An arginine juts from a surface loop of the target, hypoxanthine phosphoribosyltransferase from an Armatimonadota bacterium, and a 66-residue minibinder lies against it. Every structure and binding verdict here comes from computation, not measurement.

Target: MAHFWEREIERIILTADQIRDAVQRLGEQITKDYQGKELHVVGVLRGATLFTAELVQAIDLPLTMDFIGITSYTPSARGVVRITKDLDESIQRRHVLVTECIVDTGLTLSYILRNLQTREPASIAVCALLDKYVRRIIDVPIAYRGFELPYVFVVGYGLDWHQRYRNLPFIATLKPEVLEGNAQQARQR

Starting binder: MIILRLKPKKAIIETKDGTIELPVEFSELPDNGEPPSESFDKLLKKVKEVKEKYPGEEMEPIFEND

Predicted complex (target, then binder):
Amino acid sequence: MAHFWEREIERIILTADQIRDAVQRLGEQITKDYQGKELHVVGVLRGATLFTAELVQAIDLPLTMDFIGITSYTPSARGVVRITKDLDESIQRRHVLVTECIVDTGLTLSYILRNLQTREPASIAVCALLDKYVRRIIDVPIAYRGFELPYVFVVGYGLDWHQRYRNLPFIATLKPEVLEGNAQQARQR
Amino acid sequence: MIILRLKPKKAIIETKDGTIELPVEFSELPDNGEPPSESFDKLLKKVKEVKEKYPGEEMEPIFEND
């Protein structure tokens, strides 16, 4: 049986195995650095959901986890960025690790970091699976980095195009015709 | 300090030597930004030029309506 995405994916950029190996490496680094600290992991919805879920299983420490939801690109009267799901627990005096699947422009992440800093965590750091530094507008500190990407639009492993492809177990580019608006017809079945 | 004002349909870069205004629409795809676009590429090019002209100055984003 052919996969649903076979006509839509142009090229696989990072395989599932490459991603798994990076997640294990990042988890080991975090385990070493957070020994003896109360680690609180905050995943950024929705793109970091899969990454966060896999990463916390690779961290061999007691930890707690939460998620924050942000929309960065809604033309609303409330502004360019708003929180759609805020944290369920206080982060005051906690060692917070913000997990992102991709850091691109740094706009969304800079907003999140500044907002969370006002809540007086003991520390705050970023773990990103993907760093697309070539598109960086606002510099943000990334303590743990999986891969650096060139200027390419990717989907998979939580990353989407019109809310699709988040469930691919790899990171890939889409064929040009899918980007031109045929993605919704490809969902049928 | 360099200020980057972000409005739904434009970006404004404020430097000590003046302001630069560029039309740009932000995507509803917050996890990966936008696919490449001409307006975003122009903004990115200008941001890189500004960072080179004012090395060591931080760029501070301000997220605004309108």
């Amino acid at each position: 049986m052919a996969h649903f995405w076979e006509r839509e994916i142009e090229r696989i950029i990072l395989t599932a195995d490459q991603i798994r190996d990076a997640v294990q490496r990042l988890g080991e680094q975090i385990t070493k650095d957070y020994q003896g600290k109360e680690l609180h992991v905050v995943g950024v919805l929705r793109g970091a959901t899969l990454f966060t879920a896999e990463l916390v299983q690779a961290i061999d420490l007691p930890l707690t986890m939460d998620f924050i939801g942000i929309t960065s690109y809604t033309p609303s009267a409330r502004g360019v960025v708003r929180i759609t799901k805020d944290l369920d627990e206080s982060i005051q005096r906690r060692h917070v690790l913000v997990t992102e699947c991709i850091v691109d422009t740094g706009l969304t992440l800079s907003y999140i970091l500044r907002n969370l800093q006002t809540r007086e965590p003991a520390s705050i750091a970023v773990c990103a699976l993907l760093d697309k530094y070539v598109r960086r507008i606002i510099d943000v500190p990334i303590a743990y980095r999986g891969f650096e990407l060139p200027y390419v639009f990717v989907v998979g492993y939580g990353l989407d195009w019109h809310q699709r492809y988040r469930n691919l177990p790899f990171i890939a580019t889409l064929k040009p015709e899918v980007l031109e608006g045929n993605a919704q017809q490809a969902r049928q079945r | 300090m360099i200020i980057l004002r972000l409005k739904p349909k434009k970006a404004i870069i404020e430097t000590k030597d003046g302001t630069i205004e560029l039309p740009v629409e932000f995507s509803e795809l917050p996890d990966n930004g936008e696919p490449p676009s001409e307006s975003f590429d122009k903004l990115l090019k200008k941001v890189k030029e500004v960072k080179e002209k004012y090395p060591g100055e931080e760029m501070e984003p301000i997220f605004e309506n309108d």

That arginine is R135. Residues numbered above 66 belong to the target, and the rest to the binder unless stated. Each mutant is compared with the parent sequence, the best design so far.

The first mutant combines L4F, N32F and E64Q. Loop residue N32 rests on I102, while strand residues L4 and E64 only graze the target. Do these edits raise predicted binding?

Prediction: They don't; it is about flat. F4 settles against L107, I137 and I138, but F32 merely brushes I102, so gain and loss may cancel.

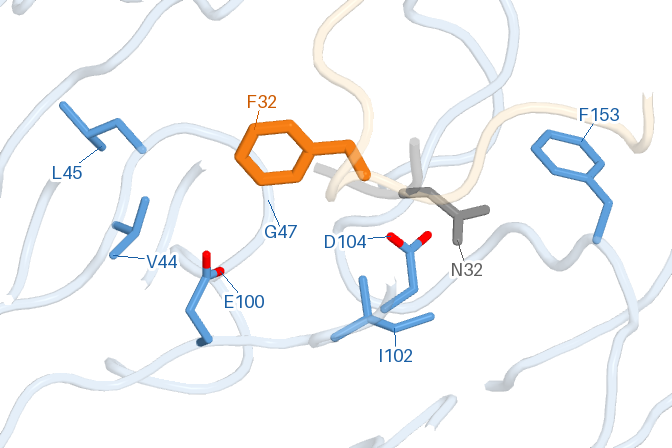
N32F near target residues I102, D104 and F153, with the old side chain gray, the new one orange and the target's residues blue. These views use one predicted model apiece and draw its polar contacts as dashes; the description keeps to bonds found in a majority of the models.

L4F next comes with K48H. K48, in the helix, hydrogen-bonds to the V134 backbone. True or false: the mutant is expected to bind less well than the parent sequence?

Prediction: False; it binds about as well. F4 meets L107 and I137, and the shorter histidine loses the hydrogen bond, which seems dispensable.

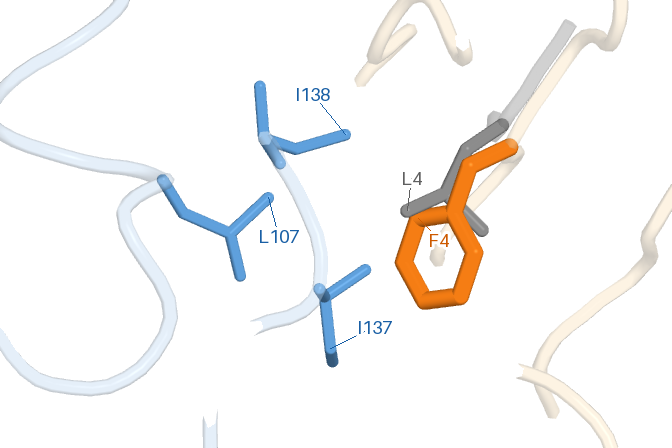
L4F beside target residues L107, I137 and I138.

Helix residue F40 lies against T105, R135 and I137, while loop residue P30 has no steady partner. Is modelled binding preserved, improved or reduced following L4G, P30T and F40N?

Prediction: Greatly reduced. The binder shifts, its first strand pairs with the target backbone at V81 and I83, and N40 hardly reaches the old partners. Small, polar asparagine is probably a poor substitute for the ring.

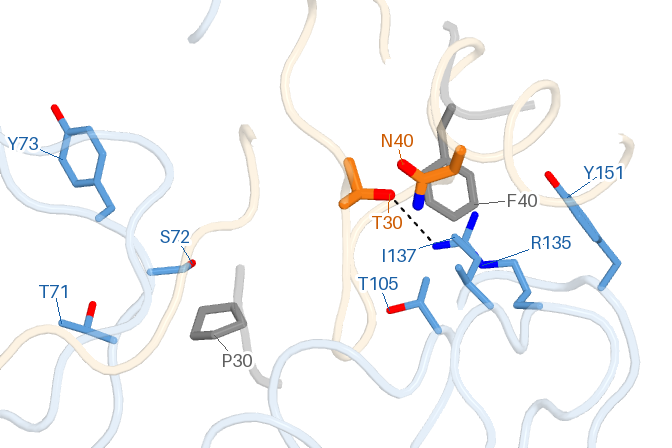
F40N and P30T with target residues S72, T105, R135 and I137.

How do E28Q, L29P and F40L change predicted affinity? The first two replace loop residues without stable contacts, and the third replaces the same helix ring.

Prediction: They probably lower it. Q28 reaches W161 and P29 reaches S72, but L40 only skims R135. Being hydrophobic may not be enough at position 40.

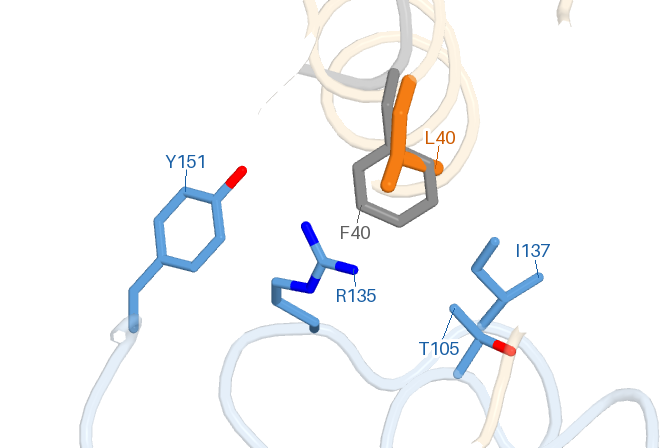
F40L near target residues T105, R135 and I137.

Another mutant pairs F40Y with L6V, on the first strand, where L6 leans on L107. What does this do to computed binding?

Prediction: It impairs binding. Y40 keeps the ring's partners and adds a hydrogen bond to the R135 backbone, while V6 leaves L107 for V80. Either the shortened side chain or the added hydroxyl could be responsible.

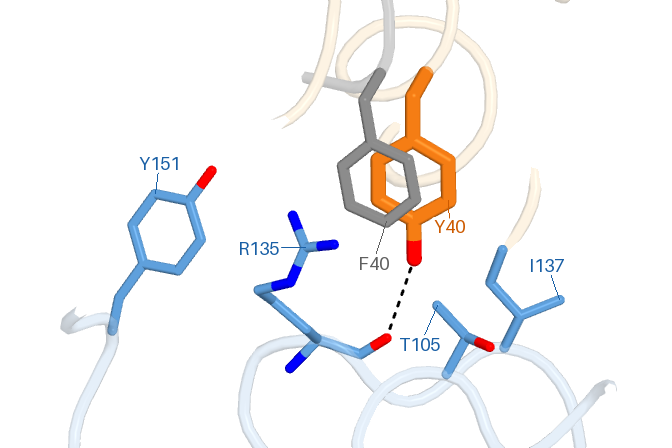
F40Y beside target residues T105, R135 and I137.

On the last strand, E60 forms a salt bridge with R114, and F63 nestles among V80, V81, L107 and Y111. Do E60L and F63L raise predicted binding?

Prediction: They don't; it hardly moves. The salt bridge disappears and L63 turns to Y73, T74 and P75, suggesting that this edge can rearrange cheaply.

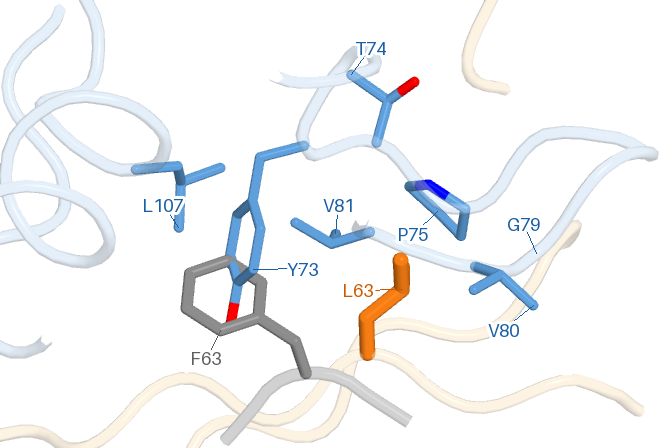
F63L among target residues Y73, P75, V80 and L107.

L6I and P8K alter the leucine on L107 and a loop proline touching P75 and V80. True or false: modelled binding falls below that of the parent sequence?

Prediction: False; it holds. I6 still meets L107, as suits a hydrophobe of equal size. K8 barely reaches P75, so the proline's contacts appear expendable.

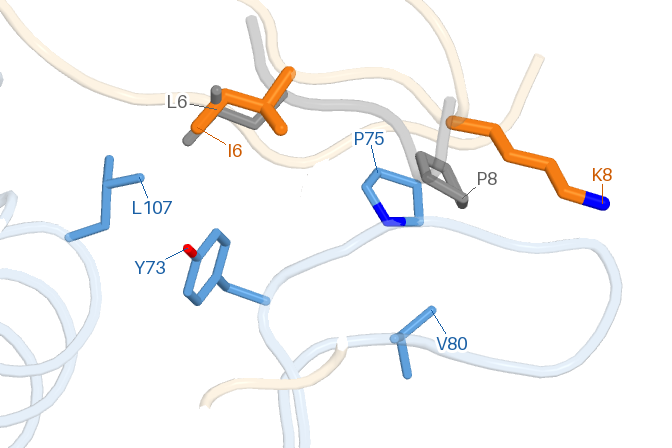
L6I and P8K near target residues P75, V80 and L107.

Is computed binding preserved, improved or reduced when L4F, at the lightly touching strand position, joins P8L, which replaces that same proline?

Prediction: Preserved. L8 finds Y73, and F4 again covers L107, I137 and I138. The larger ring adds contact, yet no mutant carrying it pulls ahead.

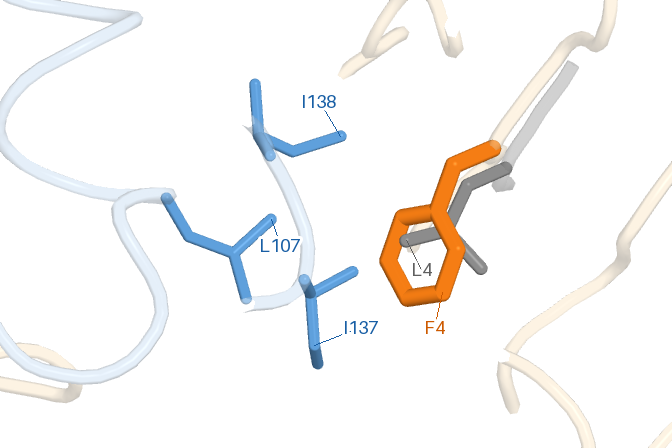
L4F against target residues L107, I137 and I138.

L6 touches L107, loop residue P36 touches Y151, and L29 has no lasting contact. How do L6W, L29Y and P36F change expected affinity?

Prediction: They probably lower it sharply. The binder moves; W6 stays on L107, but neither Y29 nor F36 finds a partner. The added bulk may prevent the original fit.

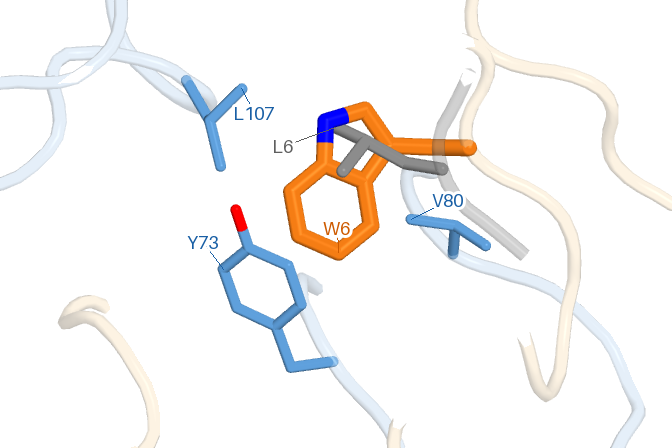
L6W near target residues Y73, V80 and L107.

In the binder's long loop, E28 has no regular partner and E34 bonds to R135 through its backbone. What do E28L and E34D do to predicted binding?

Prediction: They leave it essentially unchanged. L28 stays unengaged and D34 loses the hydrogen bond, which apparently matters little.

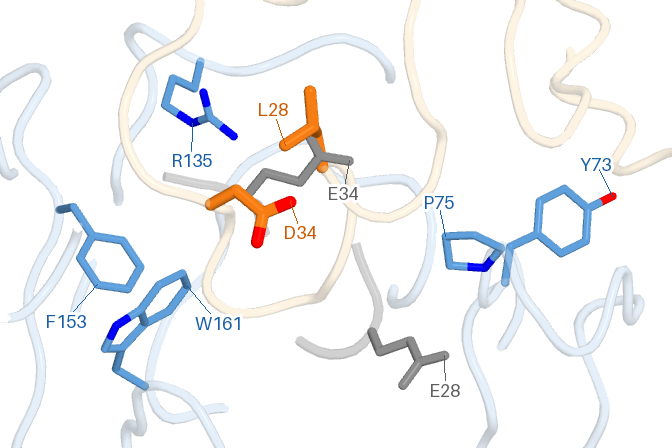
E34D and E28L with target residues R135, F153 and W161.

P35 rests on F153 and W161, P36 on Y151, and F63 in the patch around V80. Do P35E, P36I and F63W raise modelled binding?

Prediction: They don't; they lower it. E35 leaves the aromatic pair to I36, and W63 trades L107 for R114. A carboxylate likely suits those rings less than proline does, though no edit is isolated.

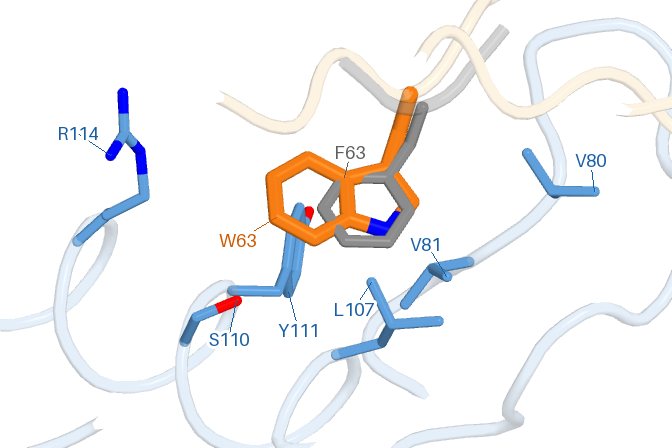
F63W among target residues V80, V81, Y111 and R114.

Loop residue D31 has no steady contact, helix residue K51 bonds to the I137 backbone, and strand residue M59 touches I138. True or false: with D31F, K51R and M59Y, predicted binding drops?

Prediction: True, it drops. F31 gains S72, L107 and T108, and R51 adds a bond to the R136 backbone. However, Y59 scarcely touches I138, and hydrogen bonds from D41 and K48 vanish, perhaps outweighing the gains.

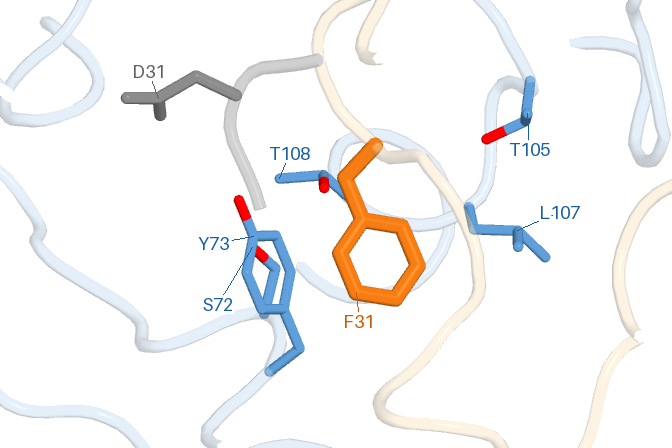
D31F near target residues S72, L107 and T108, with the old binder laid onto the new pose.

P8 contacts P75 and V80, loop residue G33 grazes D104 and R135, and P36 contacts Y151. Is computed binding preserved, improved or reduced following P8K, G33K and P36S?

Prediction: Improved, and this mutant becomes the parent sequence. S36 keeps Y151, K33 brushes F153, D160 and W161, and K8 has no steady contact. L29 now bonds to T105 through its backbone and D31 meets D104, so the long loop may be better seated.

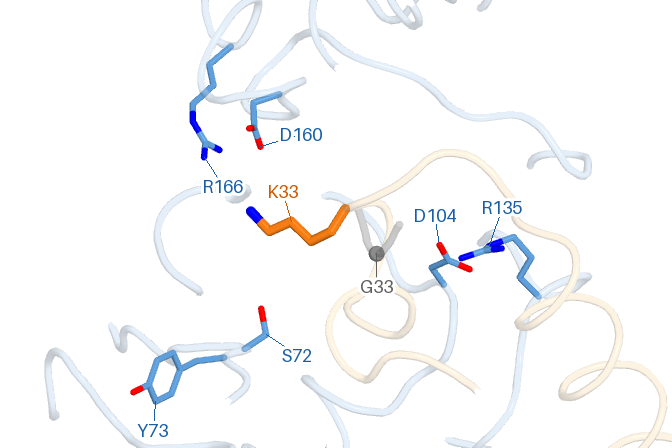
G33K with target residues D104, R135 and D160.

F40 still lies on T105, R135 and I137, and E64 skims V80. How do F40D and E64Y change predicted affinity?

Prediction: They probably lower it greatly. Y64 makes a backbone hydrogen bond with V80, but D40 loses all steady contact. Even with an arginine nearby, a negative charge seems unable to replace the ring's packing.

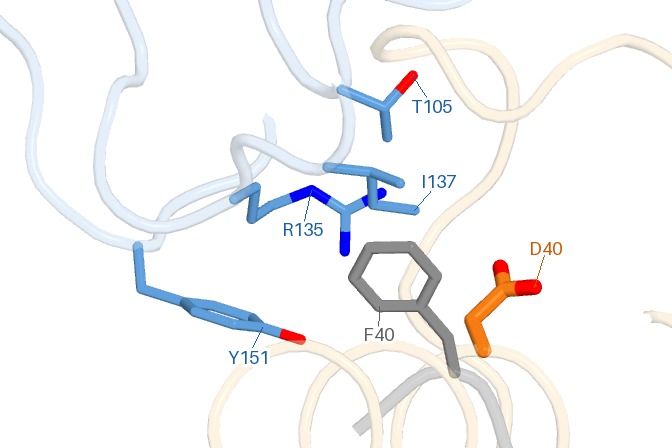
F40D near target residues T105, R135 and I137.

E14, on the second strand, makes no stable target contact, and P30 lightly touches S72, T105 and T108. What do E14K and P30I do to modelled binding?

Prediction: They enhance it, and both enter the parent sequence. I30 presses on S72, and S36 gains a hydrogen bond to R135. Removing the proline may let the loop fit more closely; contacts don't explain any effect of K14, which stays unengaged.

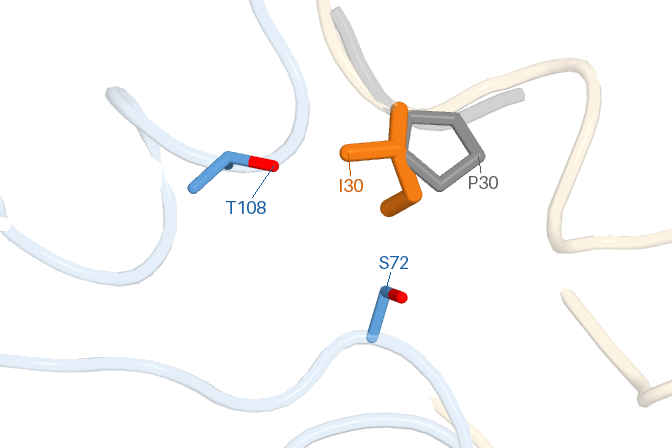
P30I beside target residues S72 and T108.

Loop residue F26 now covers S72, V80 and V81, helix residue L44 touches R135 and Y151, and E60 pairs with R114. Do F26L, L44F and E60D raise expected binding?

Prediction: They don't; they lower it. D60 keeps the salt bridge, but L26 retains only V80 and F44 only R135. The helix may fit best with leucine here, though the edits cannot be separated.

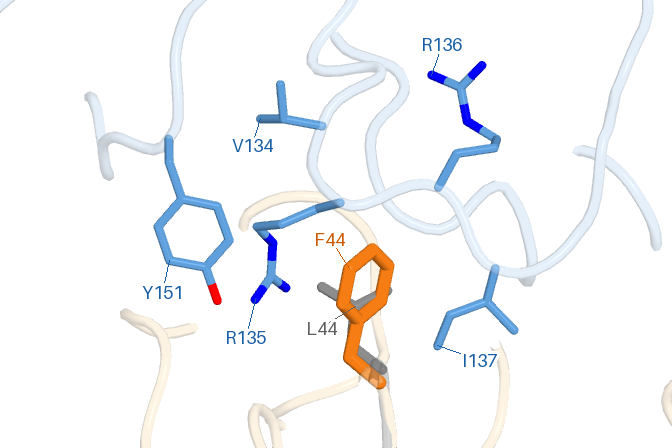
L44F near target residues R135, I137 and Y151.

F26R replaces that ring on S72, V80 and V81, and E28Q replaces a glutamate now grazing R135. True or false: predicted binding falls short of the parent sequence's?

Prediction: False; it improves, and both edits are kept. The Q28 backbone bonds to R135, while R26, I30 and F63 gather on Y73. Arginine's flat tip and long stem can lie against an aromatic ring, which may explain part of the gain.

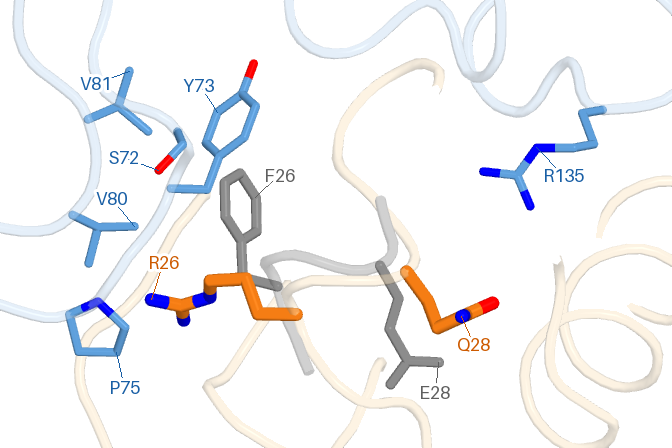
F26R and E28Q with target residues S72, Y73, V80 and R135.

K8 only brushes P75, and loop residue V24 has no steady partner. Is computed binding preserved, improved or reduced following K8P and V24I?

Prediction: Reduced. Neither new residue engages the target, and F63 loses Y73. The cause may be an indirect change in loop shape, which contacts alone cannot establish.

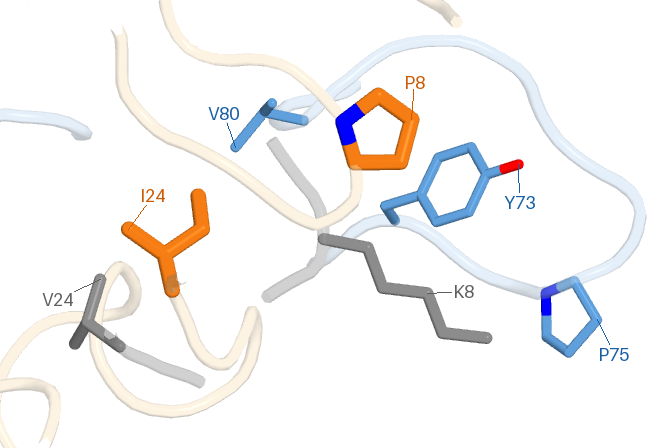
K8P and V24I near target residues Y73, P75 and V80.

The best design overall carries P8K, E14K, F26R, E28Q, P30I, G33K and P36S. It is predicted to bind far better than the start, with a confidently modelled interface.

Final binder: MIILRLKKKKAIIKTKDGTIELPVERSQLIDNKEPSSESFDKLLKKVKEVKEKYPGEEMEPIFEND

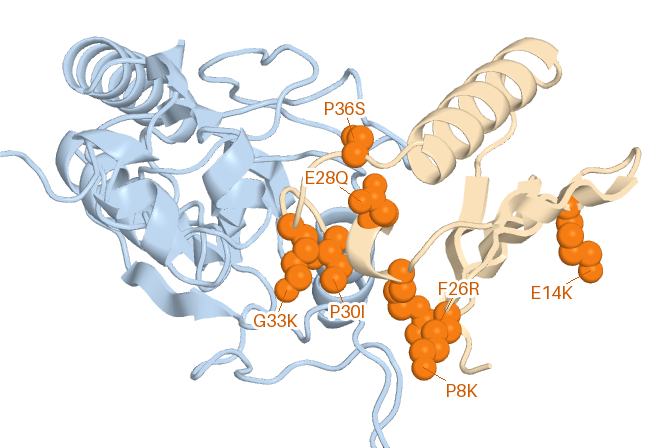
The final complex, with the target pale blue, the binder pale orange and side chains that differ from the start as orange spheres.

What does this target want? The predictions favor phenylalanine at binder position 40 against T105, R135 and I137, supported by L44 and V47. They favor a medium hydrophobe at 6 on L107, M59 and P61 on I138, and P35 on F153 and W161. Small, polar S36 can hydrogen-bond to both R135 and Y151. In the long loop, they favor R26 and I30 on Y73, with Q28, L29, D31 and N32 making hydrogen bonds around R135, D104 and T105.

They disfavor replacing F40, large hydrophobes at 36, and tryptophan at 6 or 63, although each of these is seen only alongside other edits. Extra aromatic bulk at 4 brings no predicted benefit, and the polar contacts of K48 and E60 appear optional.